Designing a minibinder for a DUF488 domain from Nitrososphaeria

The target is a DUF488 domain-containing protein from Nitrososphaeria, and the sequence used may be a single domain of it.

Target sequence: MTIYTDSLTNLSRYKSDYYRIAVSATLPFELQHKMDAWFYDLSPSKSLTDKFERDELDINEYTDLYQKEMSATPAISNIKWIKDYSRRNDVVLLCYEPENMNKCHRHILKQLIENS

Starting 72-residue minibinder: ETELEKFLKKYKKLLKKSKKFSKSQRKKLKKHKKELKEFIEEYDDEDSEEYKIDAAFAKNIIEFHTRILENQ

The site spans the target's loop from Met35 to Phe39, the helical residues on either side, the strand residue Tyr19, and a helix running from Pro74 to Tyr85. The starting binder meets it with its first and third helices. All structures and binding effects described here are predicted by computation, and none has been measured. Every mutation is in the binder, and each variant is compared with the current lead, initially the starting design.

The first variant is Glu5→Lys + Ile53→Asp + Phe57→Leu. Glu5 pairs with target Arg88 and rests on Tyr85, near Asp84. Ile53 lies against target Lys80 and Trp81, and Phe57 against target Phe39 and Trp81. The result is a large predicted loss, with no reliable binding pose. Reversing a paired charge, putting a carboxylate beside tryptophan and removing an aromatic ring could each contribute.

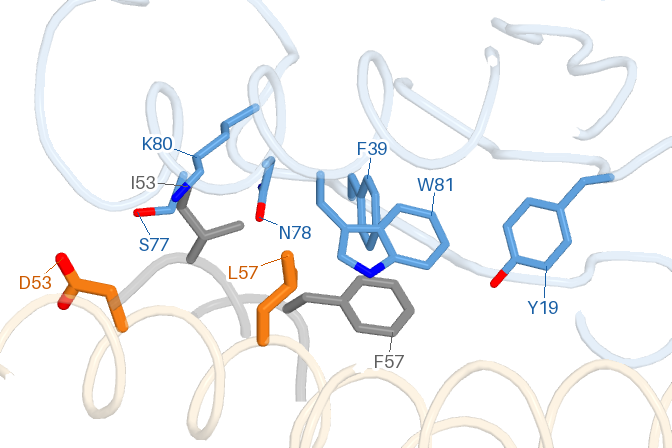
Phe57→Leu and Ile53→Asp near target Phe39, Lys80 and Trp81, with old side chains in gray, new ones in orange and target residues in blue. Throughout, dashed lines are the polar contacts of just the one model drawn; the text counts only contacts that most of the models share.

Leu14→Ile + Phe21→Leu + Ala56→Gln changes two residues without steady target contacts, plus an alanine that grazes target Pro74, Ser77 and Asn78. Predicted affinity is much lower, and the binder has no dependable placement. The contacts offer no explanation, though mutations away from the interface can disturb a binder's own fold.

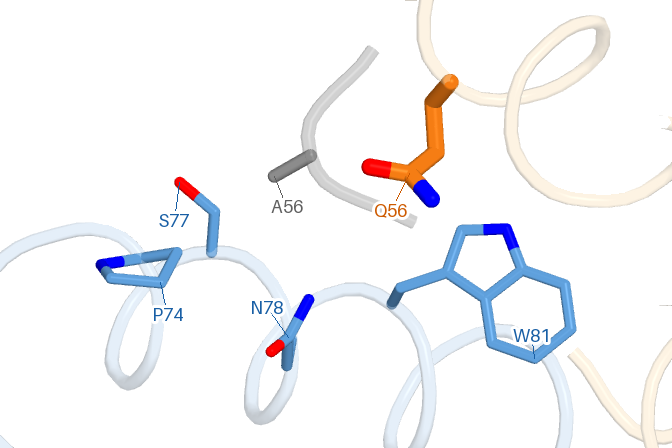
Ala56→Gln, overlaid on the starting pose, with target Pro74, Ser77, Asn78 and Trp81.

Glu35→Met + Ala56→Gln pairs the same glutamine with a mutation in the second helix, where Glu35 has no steady partner. The modelled interface improves greatly, and this variant becomes the current lead. Binder Met35 settles against target Trp81 and Tyr85, while Gln56 reaches Pro74 and Ser77. The pose shifts: binder Leu4 leaves Trp81, Glu5 leaves Tyr85, and Lys28 now hydrogen-bonds to the backbone of target His33 and Met35. Flexible, nonpolar methionine plausibly suits the two aromatic rings better than glutamate, but the gain cannot be divided between the mutations.

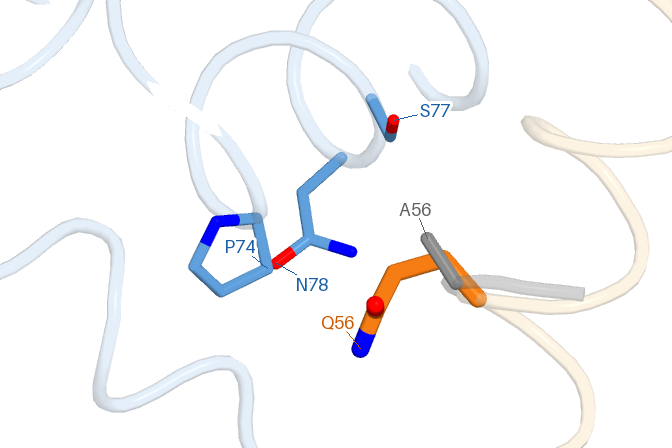
Ala56→Gln beside target Pro74, Ser77 and Asn78.

Next comes Asn60→Trp + Glu63→Asn. Asn60 touches target Phe39 and hydrogen-bonds to Asn78, while Glu63 hydrogen-bonds to target Tyr40. This variant is expected to be a much weaker binder. Trp60 lies against target Tyr40, Asp41 and Pro74 instead, Asn63 has no steady contact, and Gln56 loses Pro74. The bulky ring may fit poorly where a small amide sat, and both hydrogen bonds are gone.

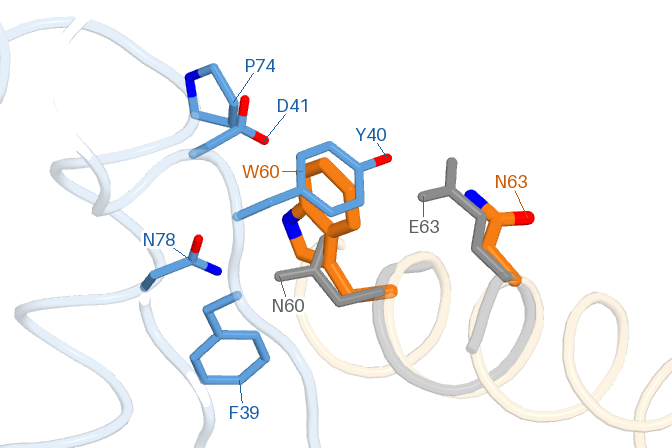
Asn60→Trp and Glu63→Asn among target Phe39, Tyr40, Asp41, Pro74 and Asn78.

Gln56→Gly + Asn60→Ser shortens the side chains that meet target Pro74 and Ser77, and Phe39 and Asn78, respectively. A large loss is predicted. Ser60 keeps both of asparagine's contacts, but Gly56 only brushes Asn78. Lost packing at position 56 and glycine's tendency to loosen helices are likely causes, although serine may contribute.

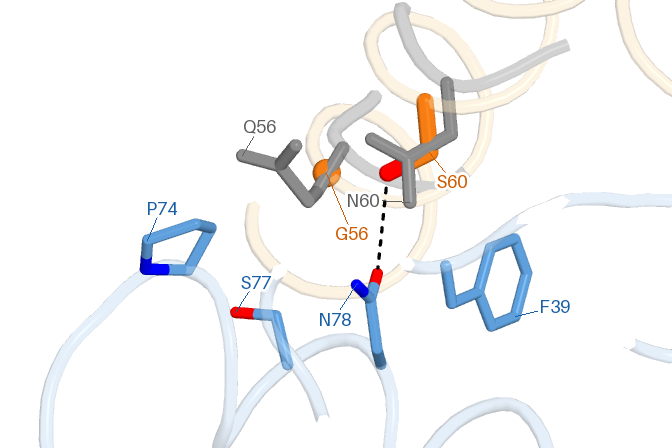
Asn60→Ser and Gln56→Gly with target Phe39, Pro74, Ser77 and Asn78.

In Lys28→Phe + Phe57→His, the lysine binds the backbone of target His33 and Met35, close to the like-charged Arg20, and the phenylalanine contacts target Phe39 and Trp81. The modelled interface deteriorates sharply, leaving no trustworthy pose. A phenyl ring cannot donate lysine's hydrogen bonds, and histidine is a smaller, more polar partner for the aromatics, so either mutation could be responsible.

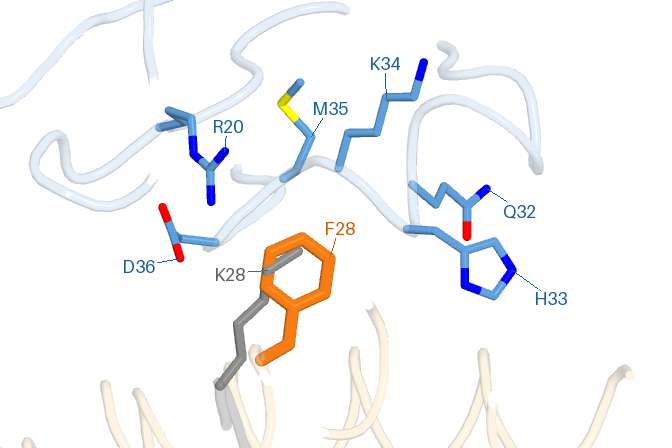
Lys28→Phe near target Arg20, His33, Met35 and Asp36.

Phe39→Met + Ile62→Val alters the binder's own Phe39, which only skims target Trp81, and Ile62, which has no steady target contact. Predicted affinity is higher, and both mutations enter the current lead. Neither position gains a contact. Elsewhere, binder Gln72 meets target Phe29 and Lys28 is no longer close to Arg20. Altered packing within the binder may ease that repulsion, but the link is uncertain.

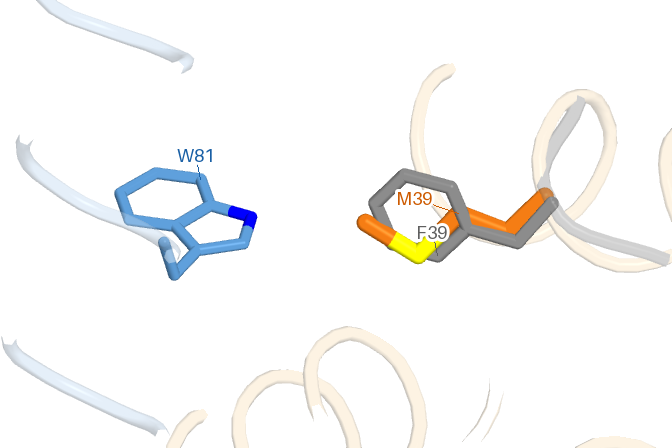
Binder Phe39→Met next to target Trp81.

Lys31→Asp + Met35→Gln + Glu63→Lys changes three interface residues. Lys31 touches target Tyr19 and hydrogen-bonds to Tyr85, binder Met35 covers Trp81 and Tyr85, and Glu63 bonds to Tyr40. Predicted affinity is essentially unchanged, so the lead stays. Asp31 and Gln35 lose their contacts, whereas Lys63 both bonds to and lies against Tyr40, whose hydroxyl can donate or accept. New hydrogen bonds from binder Ser24 to target Arg20, and from Gln25 to the backbone of target Gln32, may offset the losses.

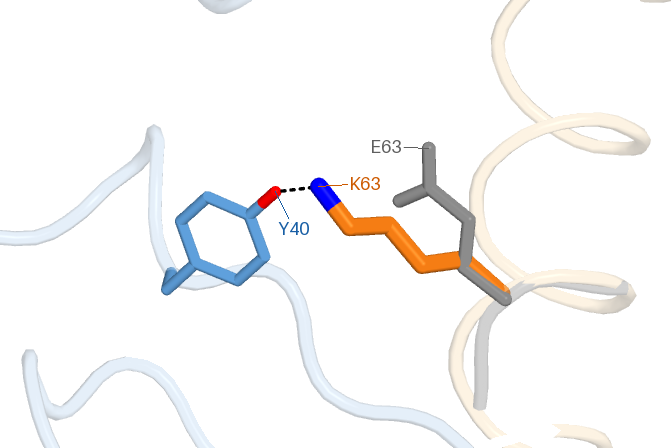
Glu63→Lys beside target Tyr40.

His32→Arg + Phe64→Leu replaces a histidine hydrogen-bonded to target Tyr19 and a ring lying across target Gln32 and Met35 through Trp38. The variant is expected to bind far more weakly. Arg32 finds no steady partner and Leu64 keeps most of the ring's contacts. Lys28 trades its bond to target His33 for a salt bridge with Asp36 and again nears Arg20. Disruption along the second helix may therefore matter as much as the smaller side chain at 64.

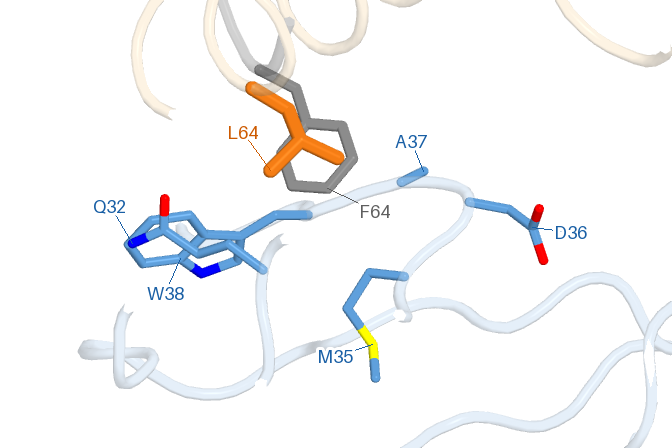
Phe64→Leu against target Gln32, Met35, Asp36, Ala37 and Trp38.

Tyr11→Leu + Phe21→Leu + Lys52→Glu involves two residues with no steady target contact and a lysine at the edge of target Ser77. There is a predicted gain, and all three are carried into the current lead. The new residues add no contacts, and a few are lost elsewhere, so the contacts do not explain it. Glu52 might suit the positive charge of target Lys80 on the facing helix, but no salt bridge appears.

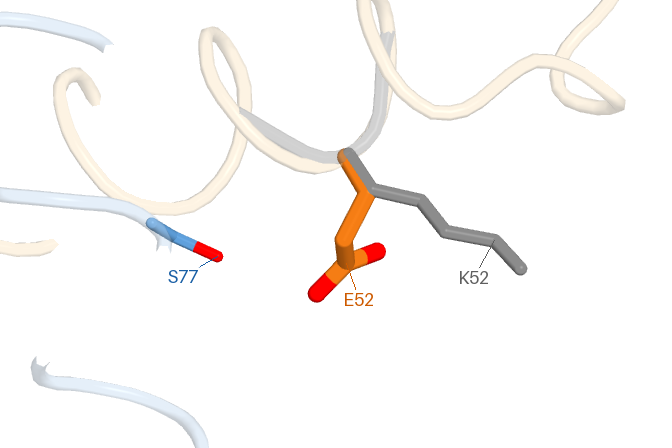
Lys52→Glu near target Ser77.

His32→Gln + Glu49→Asp changes the binder's partner for target Tyr19 and shortens the glutamate that forms a salt bridge with target Lys80. Predicted affinity falls steeply. Binder Gln32 retains the Tyr19 bond and adds one to Asp36, but Asp49 loses the salt bridge, and Gln56 comes away from Pro74 and Ser77. Aspartate is probably too short to hold this end of the third helix, though the glutamine cannot be cleared.

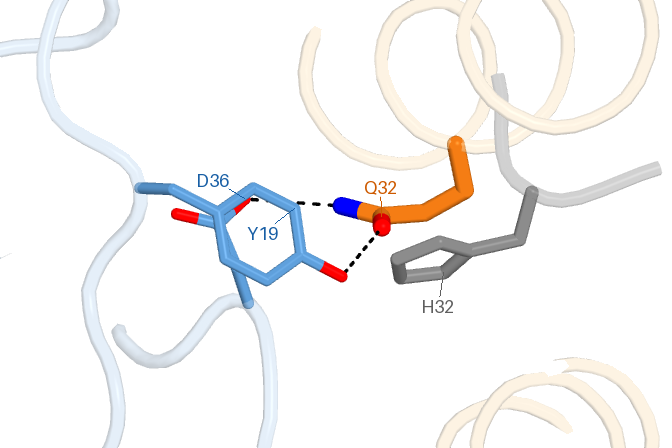
Binder His32→Gln with target Tyr19 and Asp36.

Phe57→Tyr + Phe64→Asn + Gln72→Thr changes the ring against target Phe39 and Trp81, the ring across the target loop, and a terminal glutamine hydrogen-bonded to target His33. The predicted loss is large, and no convincing pose emerges. An added hydroxyl at 57 and a small amide at 64 may both be costly to bury.

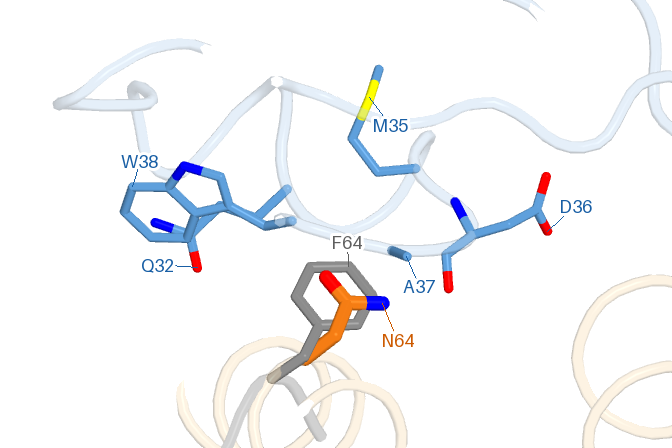
Phe64→Asn with target Gln32 and the loop from Met35 to Trp38.

Phe64→Trp + Ile68→Leu enlarges the ring on the loop and reshapes a neighbour that touches target Gln32. The modelled interface deteriorates. Both new residues keep the old partners, yet Ile53 loses target Ser77, Asn60 loses target Phe39, and Glu63 loses its Tyr40 bond. The extra bulk may nudge the third helix out of position.

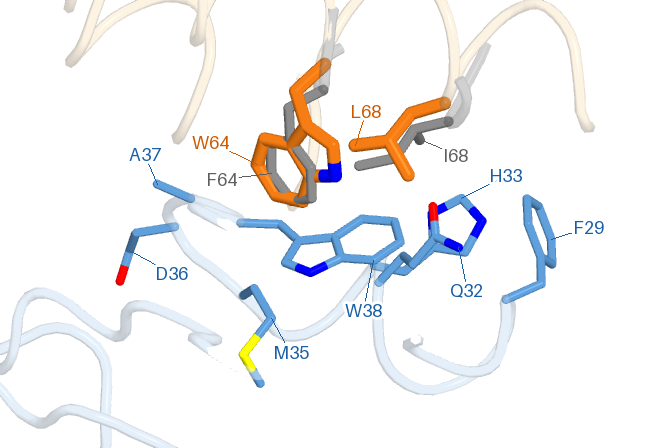
Phe64→Trp and Ile68→Leu near target Phe29, Gln32, His33 and Trp38.

Ile53→Lys + Phe64→Glu puts charges at two nonpolar positions, one against target Ser77, Lys80 and Trp81, the other across the loop. This is expected to be a weaker binder. Lys53 keeps the packing and adds a salt bridge to target Asp84. Glu64 hydrogen-bonds to the Trp38 backbone but gives up target Gln32, Met35 and Asp36, while Lys28 and Glu63 each lose a hydrogen bond. The new polar interactions apparently do not repay these losses.

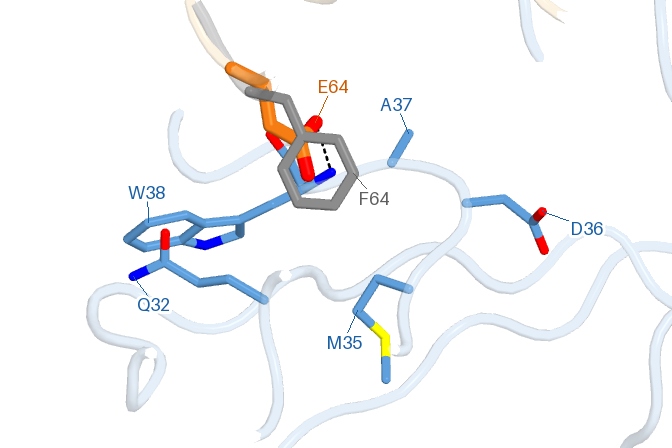
Phe64→Glu with target Gln32, Met35, Asp36, Ala37 and Trp38.

Lys28→Glu + Asn60→Val replaces the lysine bonded to the backbone of target His33 and Met35, and the asparagine that meets target Phe39 and Asn78. Predicted affinity is far lower, with no settled pose. Glutamate cannot donate to backbone carbonyls and valine's side chain cannot hydrogen-bond at all, so two polar anchors are probably lost together.

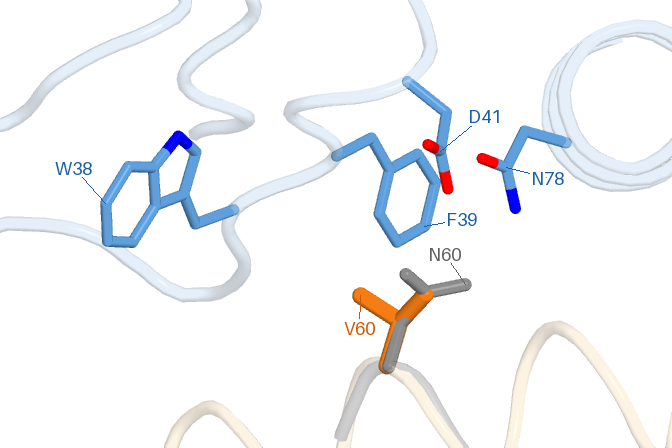
Asn60→Val, overlaid on the lead's pose, with target Trp38, Phe39, Asp41 and Asn78.

His32→Tyr + Phe57→Leu + Ile68→Trp changes the residues that contact target Tyr19, Phe39 and Trp81, and Gln32, respectively. The model predicts a large loss and cannot place the binder with confidence. Larger rings at 32 and 68 may crowd the interface, while leucine may underfill the space at 57.

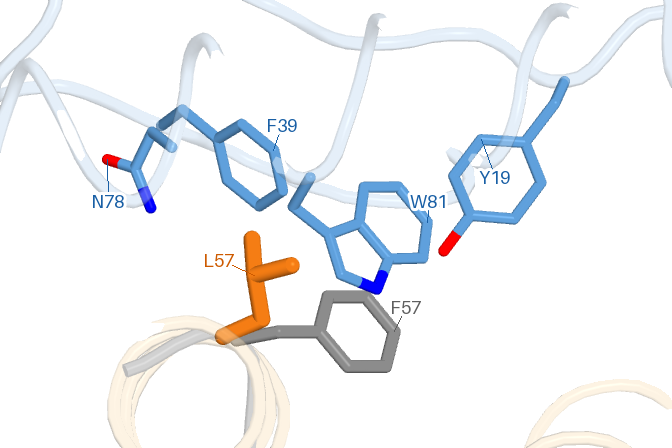
Phe57→Leu, overlaid on the lead's pose, with target Tyr19, Phe39, Asn78 and Trp81.

Glu63→Asp + Phe64→Ile shrinks the residue bonded to target Tyr40 and the ring covering the loop. Predicted affinity holds about level, and the lead is kept. Both new side chains make only glancing contact, but Ile61 now rests on target Ala37 and Ile68 on His33. These neighbours may compensate, which suggests that a ring at 64 is not indispensable.

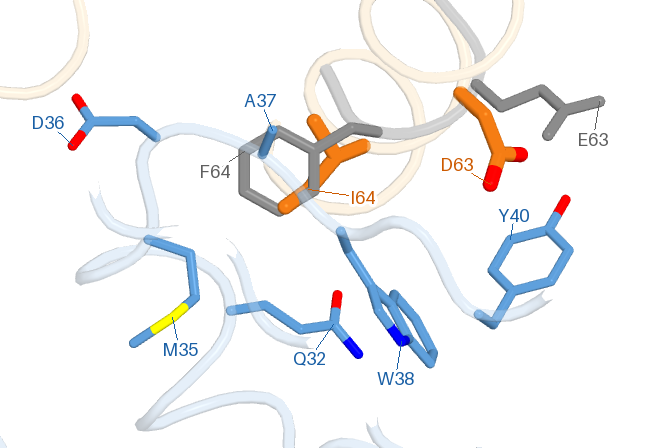
Phe64→Ile and Glu63→Asp near target Gln32, Met35, Ala37, Trp38 and Tyr40.

Met39→Leu + Ile61→Leu swaps two marginal residues, the first grazing target Trp81 and the second Tyr19, Asp36 and Ala37. The modelled interface is about as good as before, and neither mutation is kept. Leu39 has no steady contact, Leu61 stays peripheral, and binder Met35 slips off Trp81. Both positions seem to tolerate a similar nonpolar side chain.

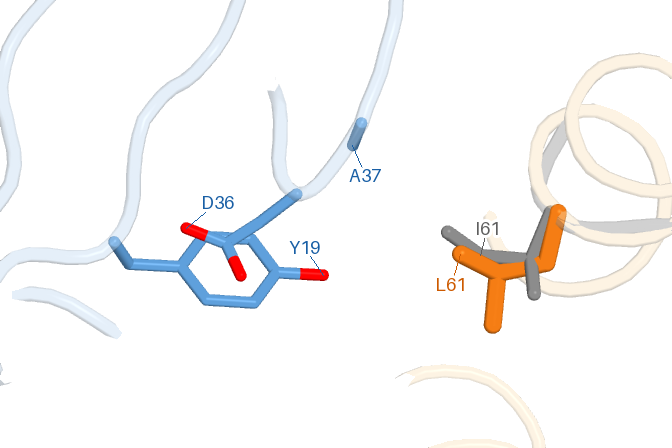
Ile61→Leu beside target Tyr19, Asp36 and Ala37.

The best design overall carries Tyr11→Leu + Phe21→Leu + Glu35→Met + Phe39→Met + Lys52→Glu + Ala56→Gln + Ile62→Val. It is expected to be a much stronger binder than the start, with a confidently modelled interface formed mainly by its second and third helices.

Final sequence: ETELEKFLKKLKKLLKKSKKLSKSQRKKLKKHKKMLKEMIEEYDDEDSEEYEIDAQFAKNIVEFHTRILENQ

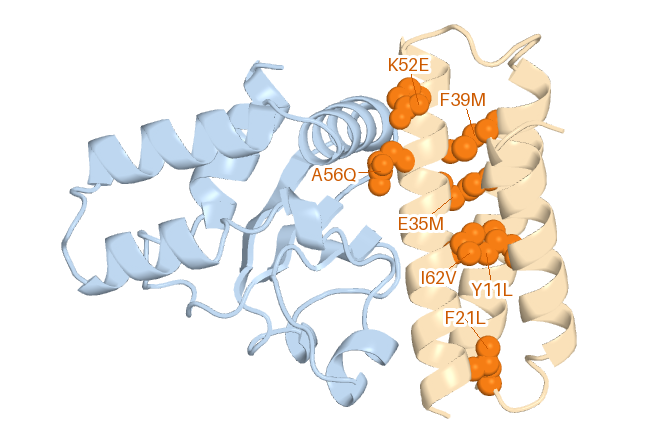
The final complex, with the target in pale blue, the binder in pale orange and the side chains that differ from the start as orange spheres.

For this target, the predictions favor nonpolar cover for its aromatic residues, surrounded by well-placed polar contacts. Binder Phe57 meets target Phe39 and Trp81, supported by Ile53 and Met35 on Trp81, and every variant replacing Phe57 loses a reliable pose. Binder Phe64 covers the target loop, where isoleucine is the only replacement seen without a predicted loss. Around these, the favored residues are Lys28 for the backbone of target His33 and Met35, His32 for target Tyr19, a full-length Glu49 for Lys80, Gln56 for Pro74 and Ser77, and Asn60 for Asn78. Binder positions 31, 35, 39, 61 and 63 appear more adaptable.

The predictions argue against glycine at 56, extra bulk at 60, 64 or 68, polar residues at 64, and the loss of a hydrogen-bond donor at 28. Mutations with little or no target contact are worth exploring, since two predicted gains come from them. Because every variant changes several residues at once, each of these preferences is an inference that single mutations would need to test.